Researcher: The target is a DUF2513 domain-containing protein from the Rhizobium/Agrobacterium group: MKTQDSPENWREIGSQVMRDLLLQIEKFDQGYGGDIEIETGDHEPQVVAEHLRLLLEARLIEGDAVPDDEYAFDHILPTRLTWSGHDFLETVRDPEIWKKTKEGALSARGFTLDLMQDLAKGFIKKQIEERTGIAL
The starting nanobody, numbered sequentially along its chain, is: EVQLVESGGGLVQAGGSLRLSCAASGSISSSFLLRWYRQAPGKQRELVASIFINGLKFYVDSVKGRFTISRDNAENTLYLQMNSLKPEDTAVYYCWDRPSRRTKDEYWGQGTQVTVSS

Here is the predicted structure of the unmutated complex.
């Protein structure tokens, strides 16, 4: 039986959508003036569009917000990742770091970008210390 | 000026499929926004599907899962694949092109009739 998305389910799905979008934008960041093609995968297009807006508001991406009379929201046409967007993506690029970061955010009942970045940086530091023996 | 010509309409039994094509005189590969609209007899024209230059696609609820909008840049053609057709899909279908996000210029095709018999 399909259930309506719970707050925890929605936030986990949303965090995955945001990471997927950042990866796509990075992959197609070919330079200024080009438009980046966005794949929705298994996600609803409106959910993808809403998360592009969130990424723009959080200053992780740059792009144009274009109004459209047919929809209640502006359409976001991403053009590139910002410096902060690249920095965030680097902290969560490793799938194991990403998994632990999501688990930590669920335990804290919070999915802010600051919390997720702090958790990811902590897990990265721990991983480096394990691999190199160098205390950071 | 962009000219748009729809084709592929016709009569089909309920449950059947049709693929509409919209050929453009200008390049649609760089068009900011492409759409299909439809107008049933005695009703207002309504949006069916949209595809943005970045590839995002939107559909009205009544056609989700049954219709697919796409474009073929090599053929310079916008498509609407319509599956599981219902009598309520009977309408004149129009393609629509907004070539630039910086202007509100828009262009309409003349329409193609789709009739779905019960």
């Amino acid at each position: 039986m399909k259930t309506q998305d719970s707050p925890e389910n929605w936030r986990e799905i949303g965090s995955q959508v945001m990471r997927d979008l950042l990866l796509q934008i990075e992959k197609f960041d070919q330079g200024y003036g080009g438009d980046i093609e966005i794949e929705t995968g298994d996600h609803e297009p409106q959910v993808v569009a809403e998360h592009l807006r969130l990424l723009l508001e959080a200053r992780l991406i740059e792009g144009d917000a274009v109004p459209d009379d047919e929809y209640a929201f502006d359409h976001i046409l991403p053009t590139r990742l910002t410096w902060s967007g690249h920095d965030f993506l680097e902290t969560v690029r490793d799938p194991e770091i990403w998994k632990k970061t999501k688990e930590g955010a669920l335990s804290a009942r919070g999915f802010t970008l600051d919390l997720m970045q702090d958790l990811a940086k902590g897990f990265i530091k721990k991983q480096i210390e394990e691999r190199t023996g160098i205390a950071l | 000026e962009v000219q748009l010509v729809e084709s592929g309409g016709g009569l089909v039994q309920a449950g059947g499929s049709l693929r509409l094509s919209c050929a453009a005189s200008g390049s649609i590969s760089s068009s900011f926004l492409l759409r299909w609209y439809r107008q049933a007899p005695g009703k207002q024209r309504e949006l069916v599907a949209s595809i943005f230059i970045n590839g995002l696609k939107f559909y009205v609820d009544s056609v989700k899962g049954r219709f697919t909008i796409s474009r073929d840049n090599a053929e310079n053609t916008l498509y609407l694949q319509m599956n599981s057709l219902k009598p309520e899909d009977t309408a004149v279908y129009y393609c629509w092109d907004r070539p630039s996000r910086r202007t509100k210029d828009e262009y309409w095709g003349q329409g193609t009739q789709v009739t779905v018999s019960s």

Modeller: The structures and binding effects here may be plausible, but all are computed, not measured.

Researcher: Is N54M, in CDR2, worth synthesizing for tighter binding?

Modeller: Likely yes; it is predicted to bind better and becomes the incumbent. N54 hydrogen-bonds to the target's I76 backbone and rests on L77. Methionine gives up that bond, keeps the backbone pairing with target I38, and packs against I36, I38, L52, L77 and P78. Covering this hydrophobic patch probably repays the loss.

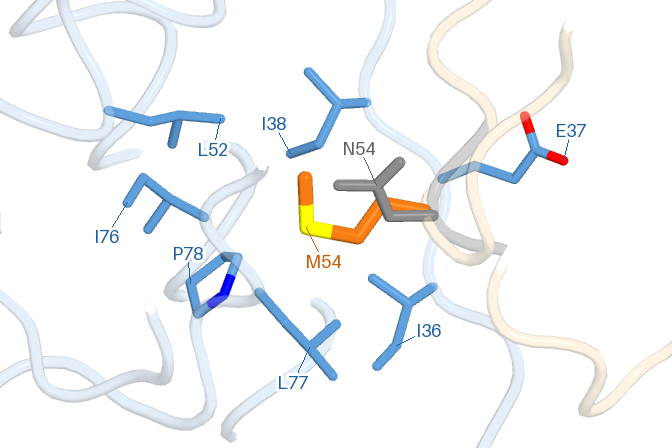
N54M near target I36, I38, L52, I76, L77 and P78, with the old side chain gray, the new one orange and target residues blue. Here and below, any dashes link polar atoms that lie close in one sampled model; the description keeps to bonds found in a majority of the models.

Researcher: True or false: F58Y, also in CDR2, strengthens binding.

Modeller: False; predicted binding weakens. F58 lies against target P45, Y71, F73 and H75. The added hydroxyl may be awkward in these surroundings, but the variant cannot be placed reliably, so the cause is uncertain.

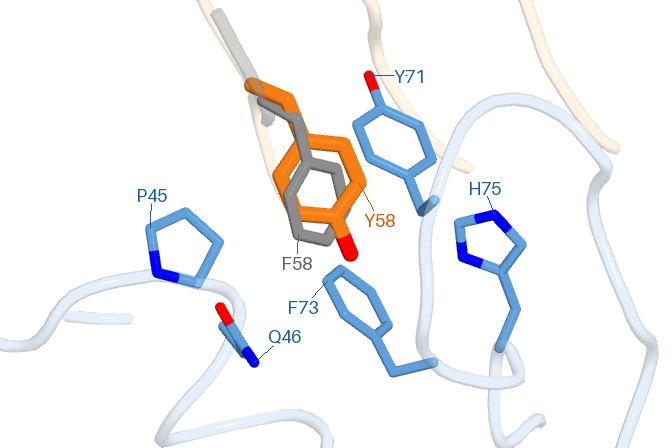
F58Y with target P45, Y71, F73 and H75.

Researcher: Should I expect L56I to bind better or worse than the incumbent?

Modeller: Neither; it is predicted to be about the same, so leucine stays. This CDR2 side chain trades target V48 for I38 and T40, apparently an even exchange of packing.

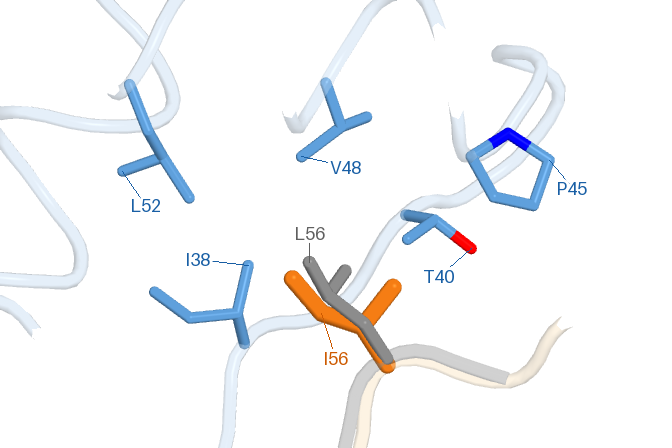
L56I with target I38, T40 and V48.

Researcher: Rate R98H, in CDR3, as positive, negative or null for affinity.

Modeller: Strongly negative, by the prediction. R98 only grazes target V66 and P67, yet histidine leaves the binding arrangement uncertain. Such light contact does not explain so large a drop.

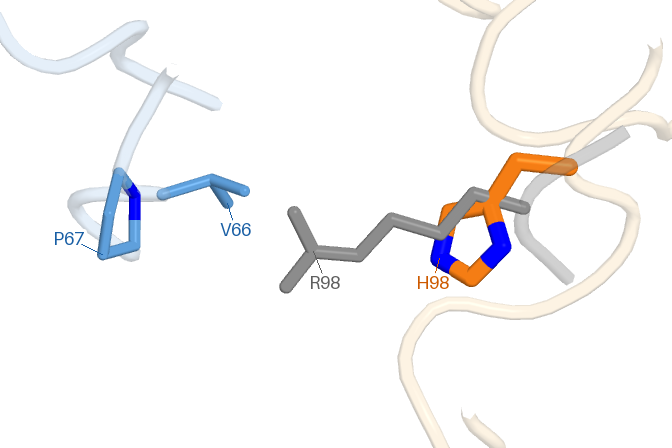
R98H with target V66 and P67.

Researcher: After F52I, does the binder hold the target more or less avidly?

Modeller: More avidly, the prediction suggests, so it joins N54M in the incumbent. In CDR2, F52 lies across target H75, I76 and L77, while isoleucine touches only H75. However, the binder's F32 gains contact with target H75 and L77. The smaller side chain may let its neighbor settle onto that strand.

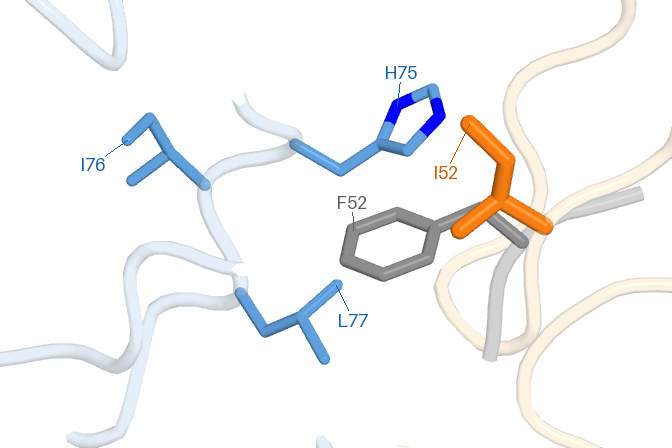
F52I with target H75, I76 and L77.

Researcher: Is I52Y worth making if I want a tighter binder?

Modeller: No, it is expected to bind far worse. Isoleucine sits against target H75, whereas tyrosine yields no dependable model of the complex. Since phenylalanine also trails isoleucine, the site may be too cramped for a ring, especially one with a hydroxyl.

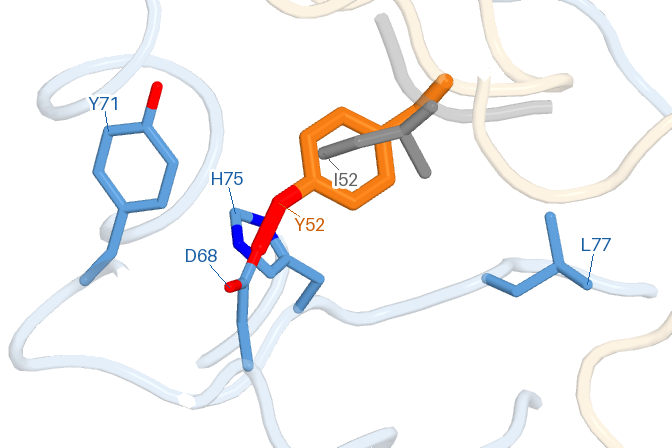
I52Y with target D68, Y71, H75 and L77.

Researcher: True or false: F32Y, in CDR1, improves binding.

Modeller: False; predicted binding falls sharply. F32 spans target V66, H75 and L77, but tyrosine retains only V66. The binder's R101 also loses its salt bridge to target D35 and its packing on L77. The hydroxyl probably disturbs this largely nonpolar cluster, and gains elsewhere, including a salt bridge from binder R35 to target D69, do not compensate.

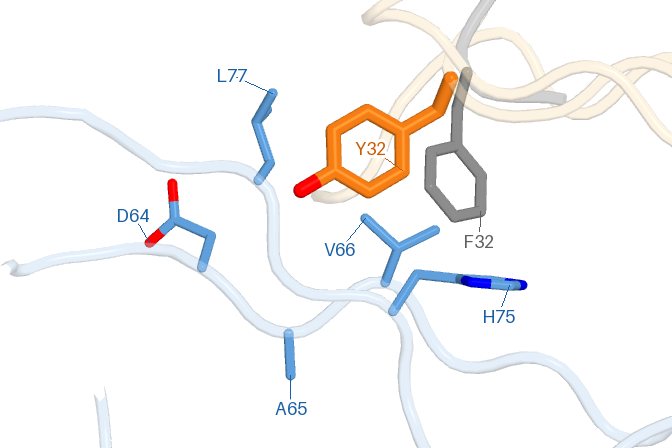
F32Y with target D64, V66, H75 and L77.

Researcher: I'm considering ordering R101K. Does it bind better or worse?

Modeller: Neither; the prediction is about level, and arginine stays. From CDR3, R101 forms salt bridges with target D35 and D64 and leans on V66 and L77. Lysine keeps just D64 and V66, which suggests that a positive charge with shorter reach is enough.

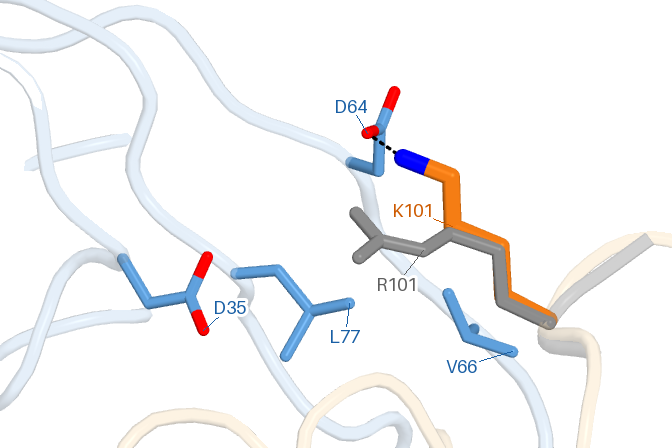
R101K with target D35, D64, V66 and L77.

Researcher: Is F58L positive, negative or null for affinity?

Modeller: Negative, going by the prediction. In the incumbent, F58 meets target P45, Q46 and F73. Leucine keeps P45 and picks up Y71 but loses the others. A flat ring probably fills this space between helix and loop better.

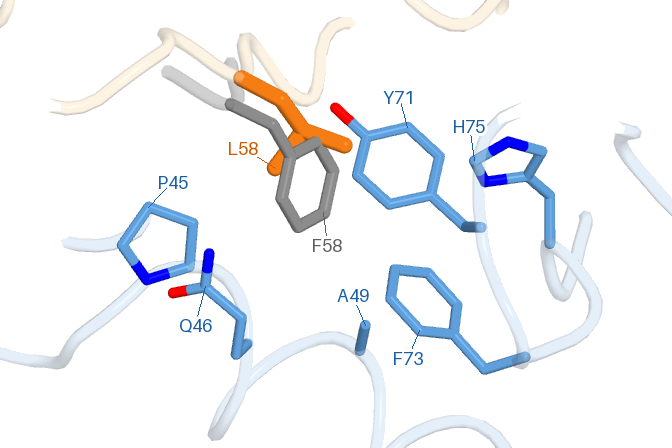
F58L with target P45, Q46, Y71 and F73.

Researcher: Does R35Y make binding more or less avid?

Modeller: Much less avid, as modelled. R35, in CDR1, forms a salt bridge with target D68 and lies against E70. Tyrosine removes the charge facing this acidic loop, a likely reason for the drop, though its own contacts cannot be predicted reliably.

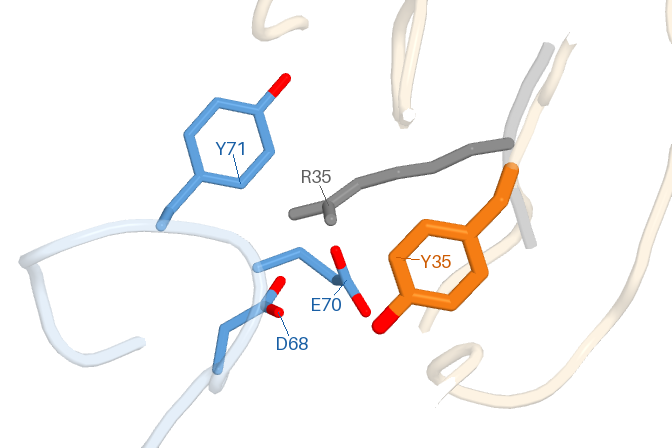
R35Y with target D68, E70 and Y71.

Researcher: Would R98L be worth synthesizing for stronger binding?

Modeller: No, it is predicted to bind far worse. In the present incumbent, R98 hydrogen-bonds to the backbone of target P67, which leucine's side chain cannot do, and the variant has no trustworthy placement. With histidine also faring badly, arginine's reach or charge may matter, or it may support the shape of CDR3.

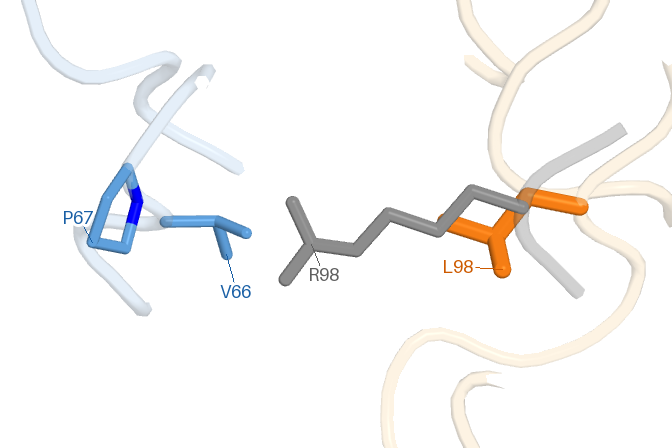
R98L with target V66 and P67.

Researcher: True or false: M54N and F58Y together strengthen binding.

Modeller: True; predicted binding improves, and the pair enters the incumbent alongside F52I. The restored N54 gives up methionine's packing on target I38 but keeps the backbone pairing and regains the hydrogen bond to the I76 backbone. Y58 keeps target P45, Q46 and F73 and adds Y71, while binder L56 shifts from target V48 to I38 and T40.

Neither substitution can take the credit alone. F58Y lost when the binder carried F52 and M54, so its effect seems to depend on its neighbors.

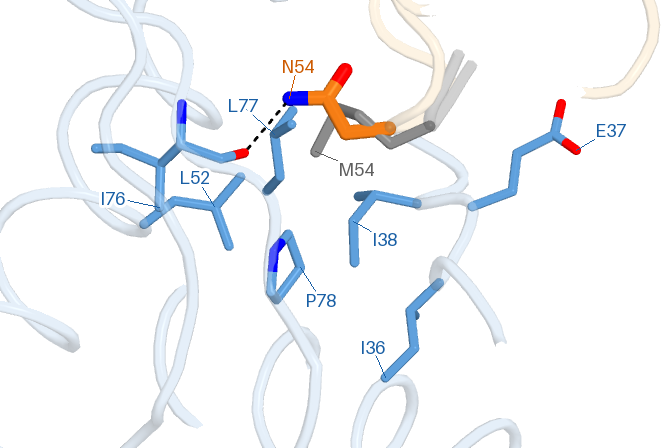
M54N with target I36, I38, L52, I76, L77 and P78.

Researcher: If I order G55A, should it bind better or worse than the incumbent?

Modeller: Far worse, according to the prediction. G55, in CDR2, just brushes target E37 and I38, and alanine leaves the complex poorly defined. Glycine allows backbone angles that other residues resist, so it may shape the turn that pairs binder N54 with target I38. There may also be no room for a methyl.

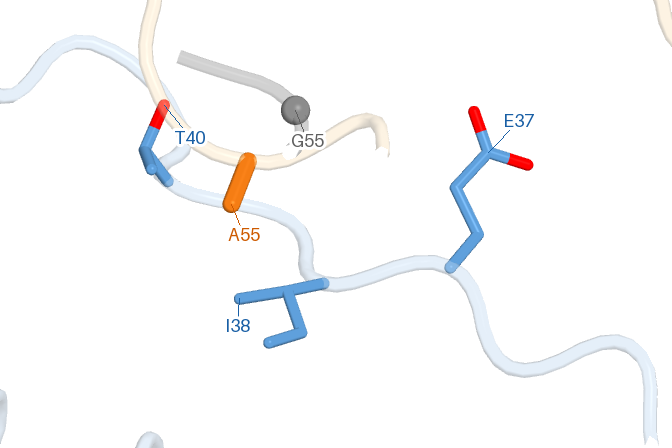
G55A with target E37, I38 and T40.

Researcher: How do you rate R35I for affinity: positive, negative or null?

Modeller: Heavily negative, as computed. Isoleucine cannot replace arginine's salt bridge to target D68, and no convincing bound arrangement emerges. As with tyrosine, an uncharged side chain seems a poor partner for the acidic loop.

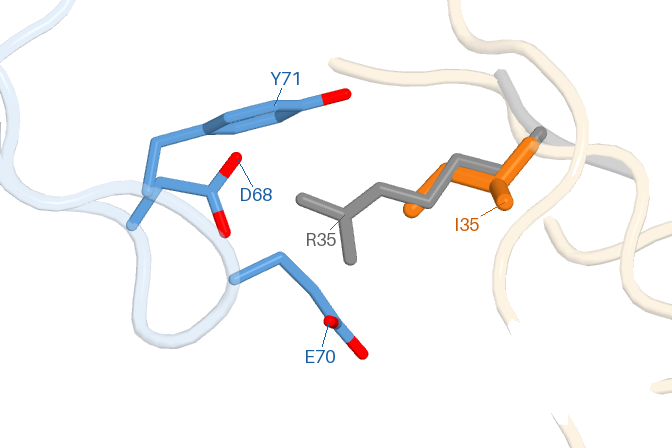
R35I laid onto the earlier design's pose, with target D68, E70 and Y71.

Researcher: With L33Q, in CDR1, is binding more or less avid?

Modeller: Apparently neither; predicted binding is unchanged, so leucine stays. L33 only skims target D68 and H75. Glutamine hydrogen-bonds to D68, and binder R35 gains a salt bridge to target D69. These polar contacts may merely repay the cost of displacing water.

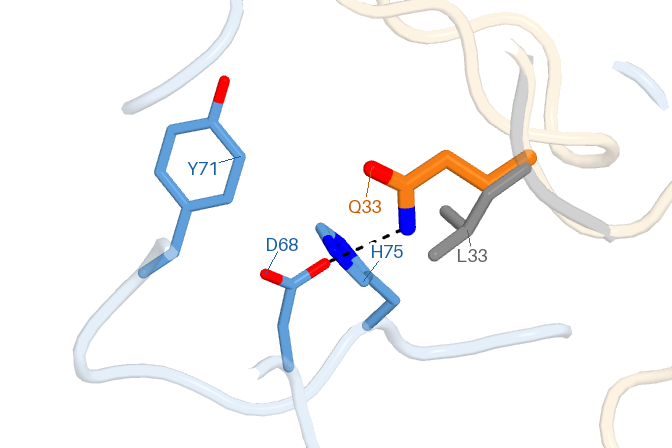
L33Q with target D68, Y71 and H75.

Researcher: For tighter binding, is I52L worth synthesizing?

Modeller: No, it is expected to bind worse. Both isomers touch target H75, but with leucine, binder S50 loses its packing on target Y71, binder L56 on target T40, and binder Y58 on target Q46. Isoleucine's branching close to the backbone may position the rest of CDR2 better than leucine or the aromatics do.

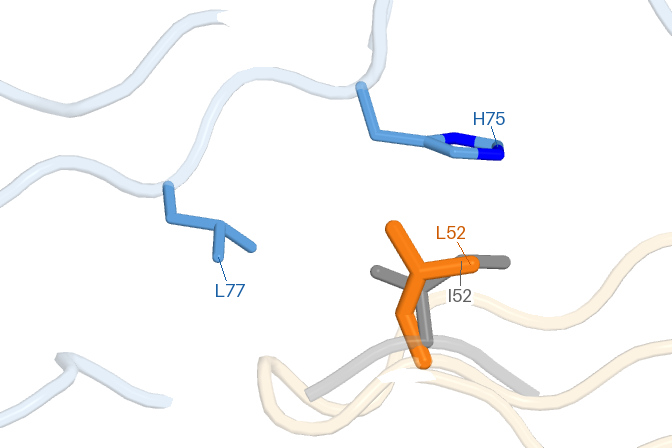
I52L with target H75 and L77.

Researcher: True or false: R35K tightens binding.

Modeller: False; predicted binding is essentially unchanged, and arginine is kept. Lysine loses the packing on target E70 but preserves the salt bridge to D68. Set beside tyrosine and isoleucine, this points to positive charge as the main requirement.

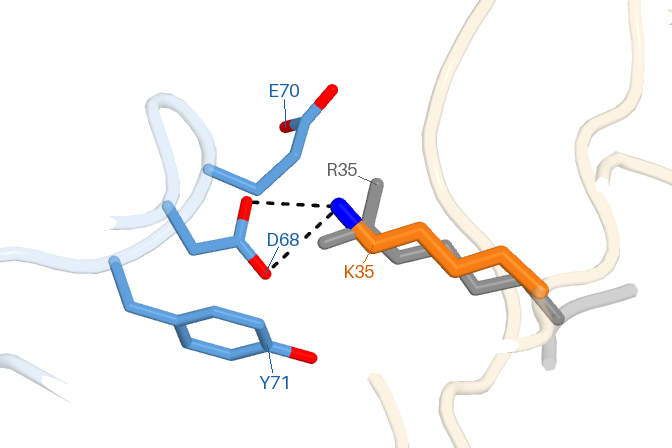
R35K with target D68, E70 and Y71.

Researcher: Does a variant with both G55L and L56I bind better or worse than the incumbent?

Modeller: Far worse, the prediction says. In the incumbent, G55 skirts target E37 and I38, and L56 rests on I38, T40 and A49; the variant cannot be positioned with confidence. Losing glycine is the likelier cause, since G55A was also damaging and L56I was neutral in an earlier design, but this variant does not separate them.

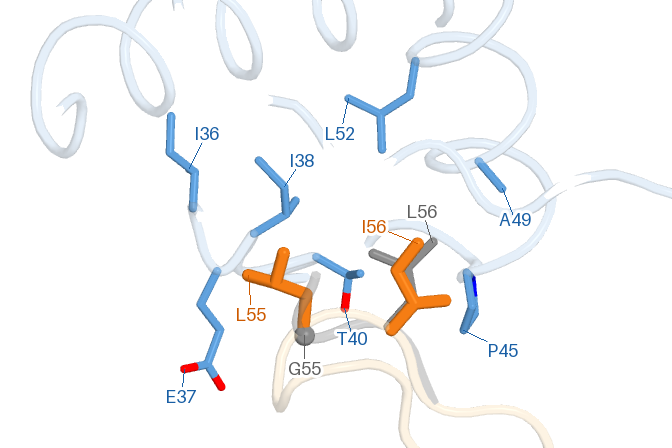
G55L and L56I laid onto the earlier design's pose, with target E37, I38, T40 and A49.

Researcher: Which design is best overall?

Modeller: The one carrying F52I and F58Y, with position 54 back to asparagine. It is predicted to bind far better than the start, with a confidently modelled interface. Its sequence is: EVQLVESGGGLVQAGGSLRLSCAASGSISSSFLLRWYRQAPGKQRELVASIIINGLKYYVDSVKGRFTISRDNAENTLYLQMNSLKPEDTAVYYCWDRPSRRTKDEYWGQGTQVTVSS

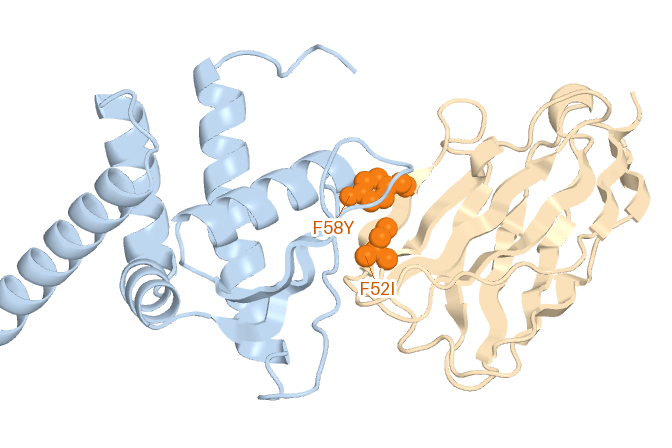
The whole final complex, with the target pale blue, the binder pale orange and side chains that differ from the start as orange spheres.

Researcher: What does this target want from a binder?

Modeller: The predictions favor closely fitted hydrophobic packing flanked by positive charge. Against target V66, H75 and L77, they favor phenylalanine at binder position 32, with isoleucine at 52 beside it. Binder N54 bonds to the backbone of target I38 and I76, though methionine did better in the starting context. Glycine is preferred at 55, leucine or isoleucine at 56, and an aromatic ring at 58 against target P45 and F73, with tyrosine succeeding only alongside I52 and N54.

Arginine or lysine suits binder position 35, facing target D68, and 101, facing target D64, while 98 is best left as arginine. The binder's Y37, L47 and S50 also hold the target's E70 and Y71, and binder I53 and R71 meet target L77 and E37 respectively, but these positions are untested.

The predictions argue against tyrosine at binder positions 32 and 52, leucine at 52 or 58, a side chain at 55, and losing the charge at 35 or 98. They also show that an extra hydrogen bond, as at 33, need not improve binding.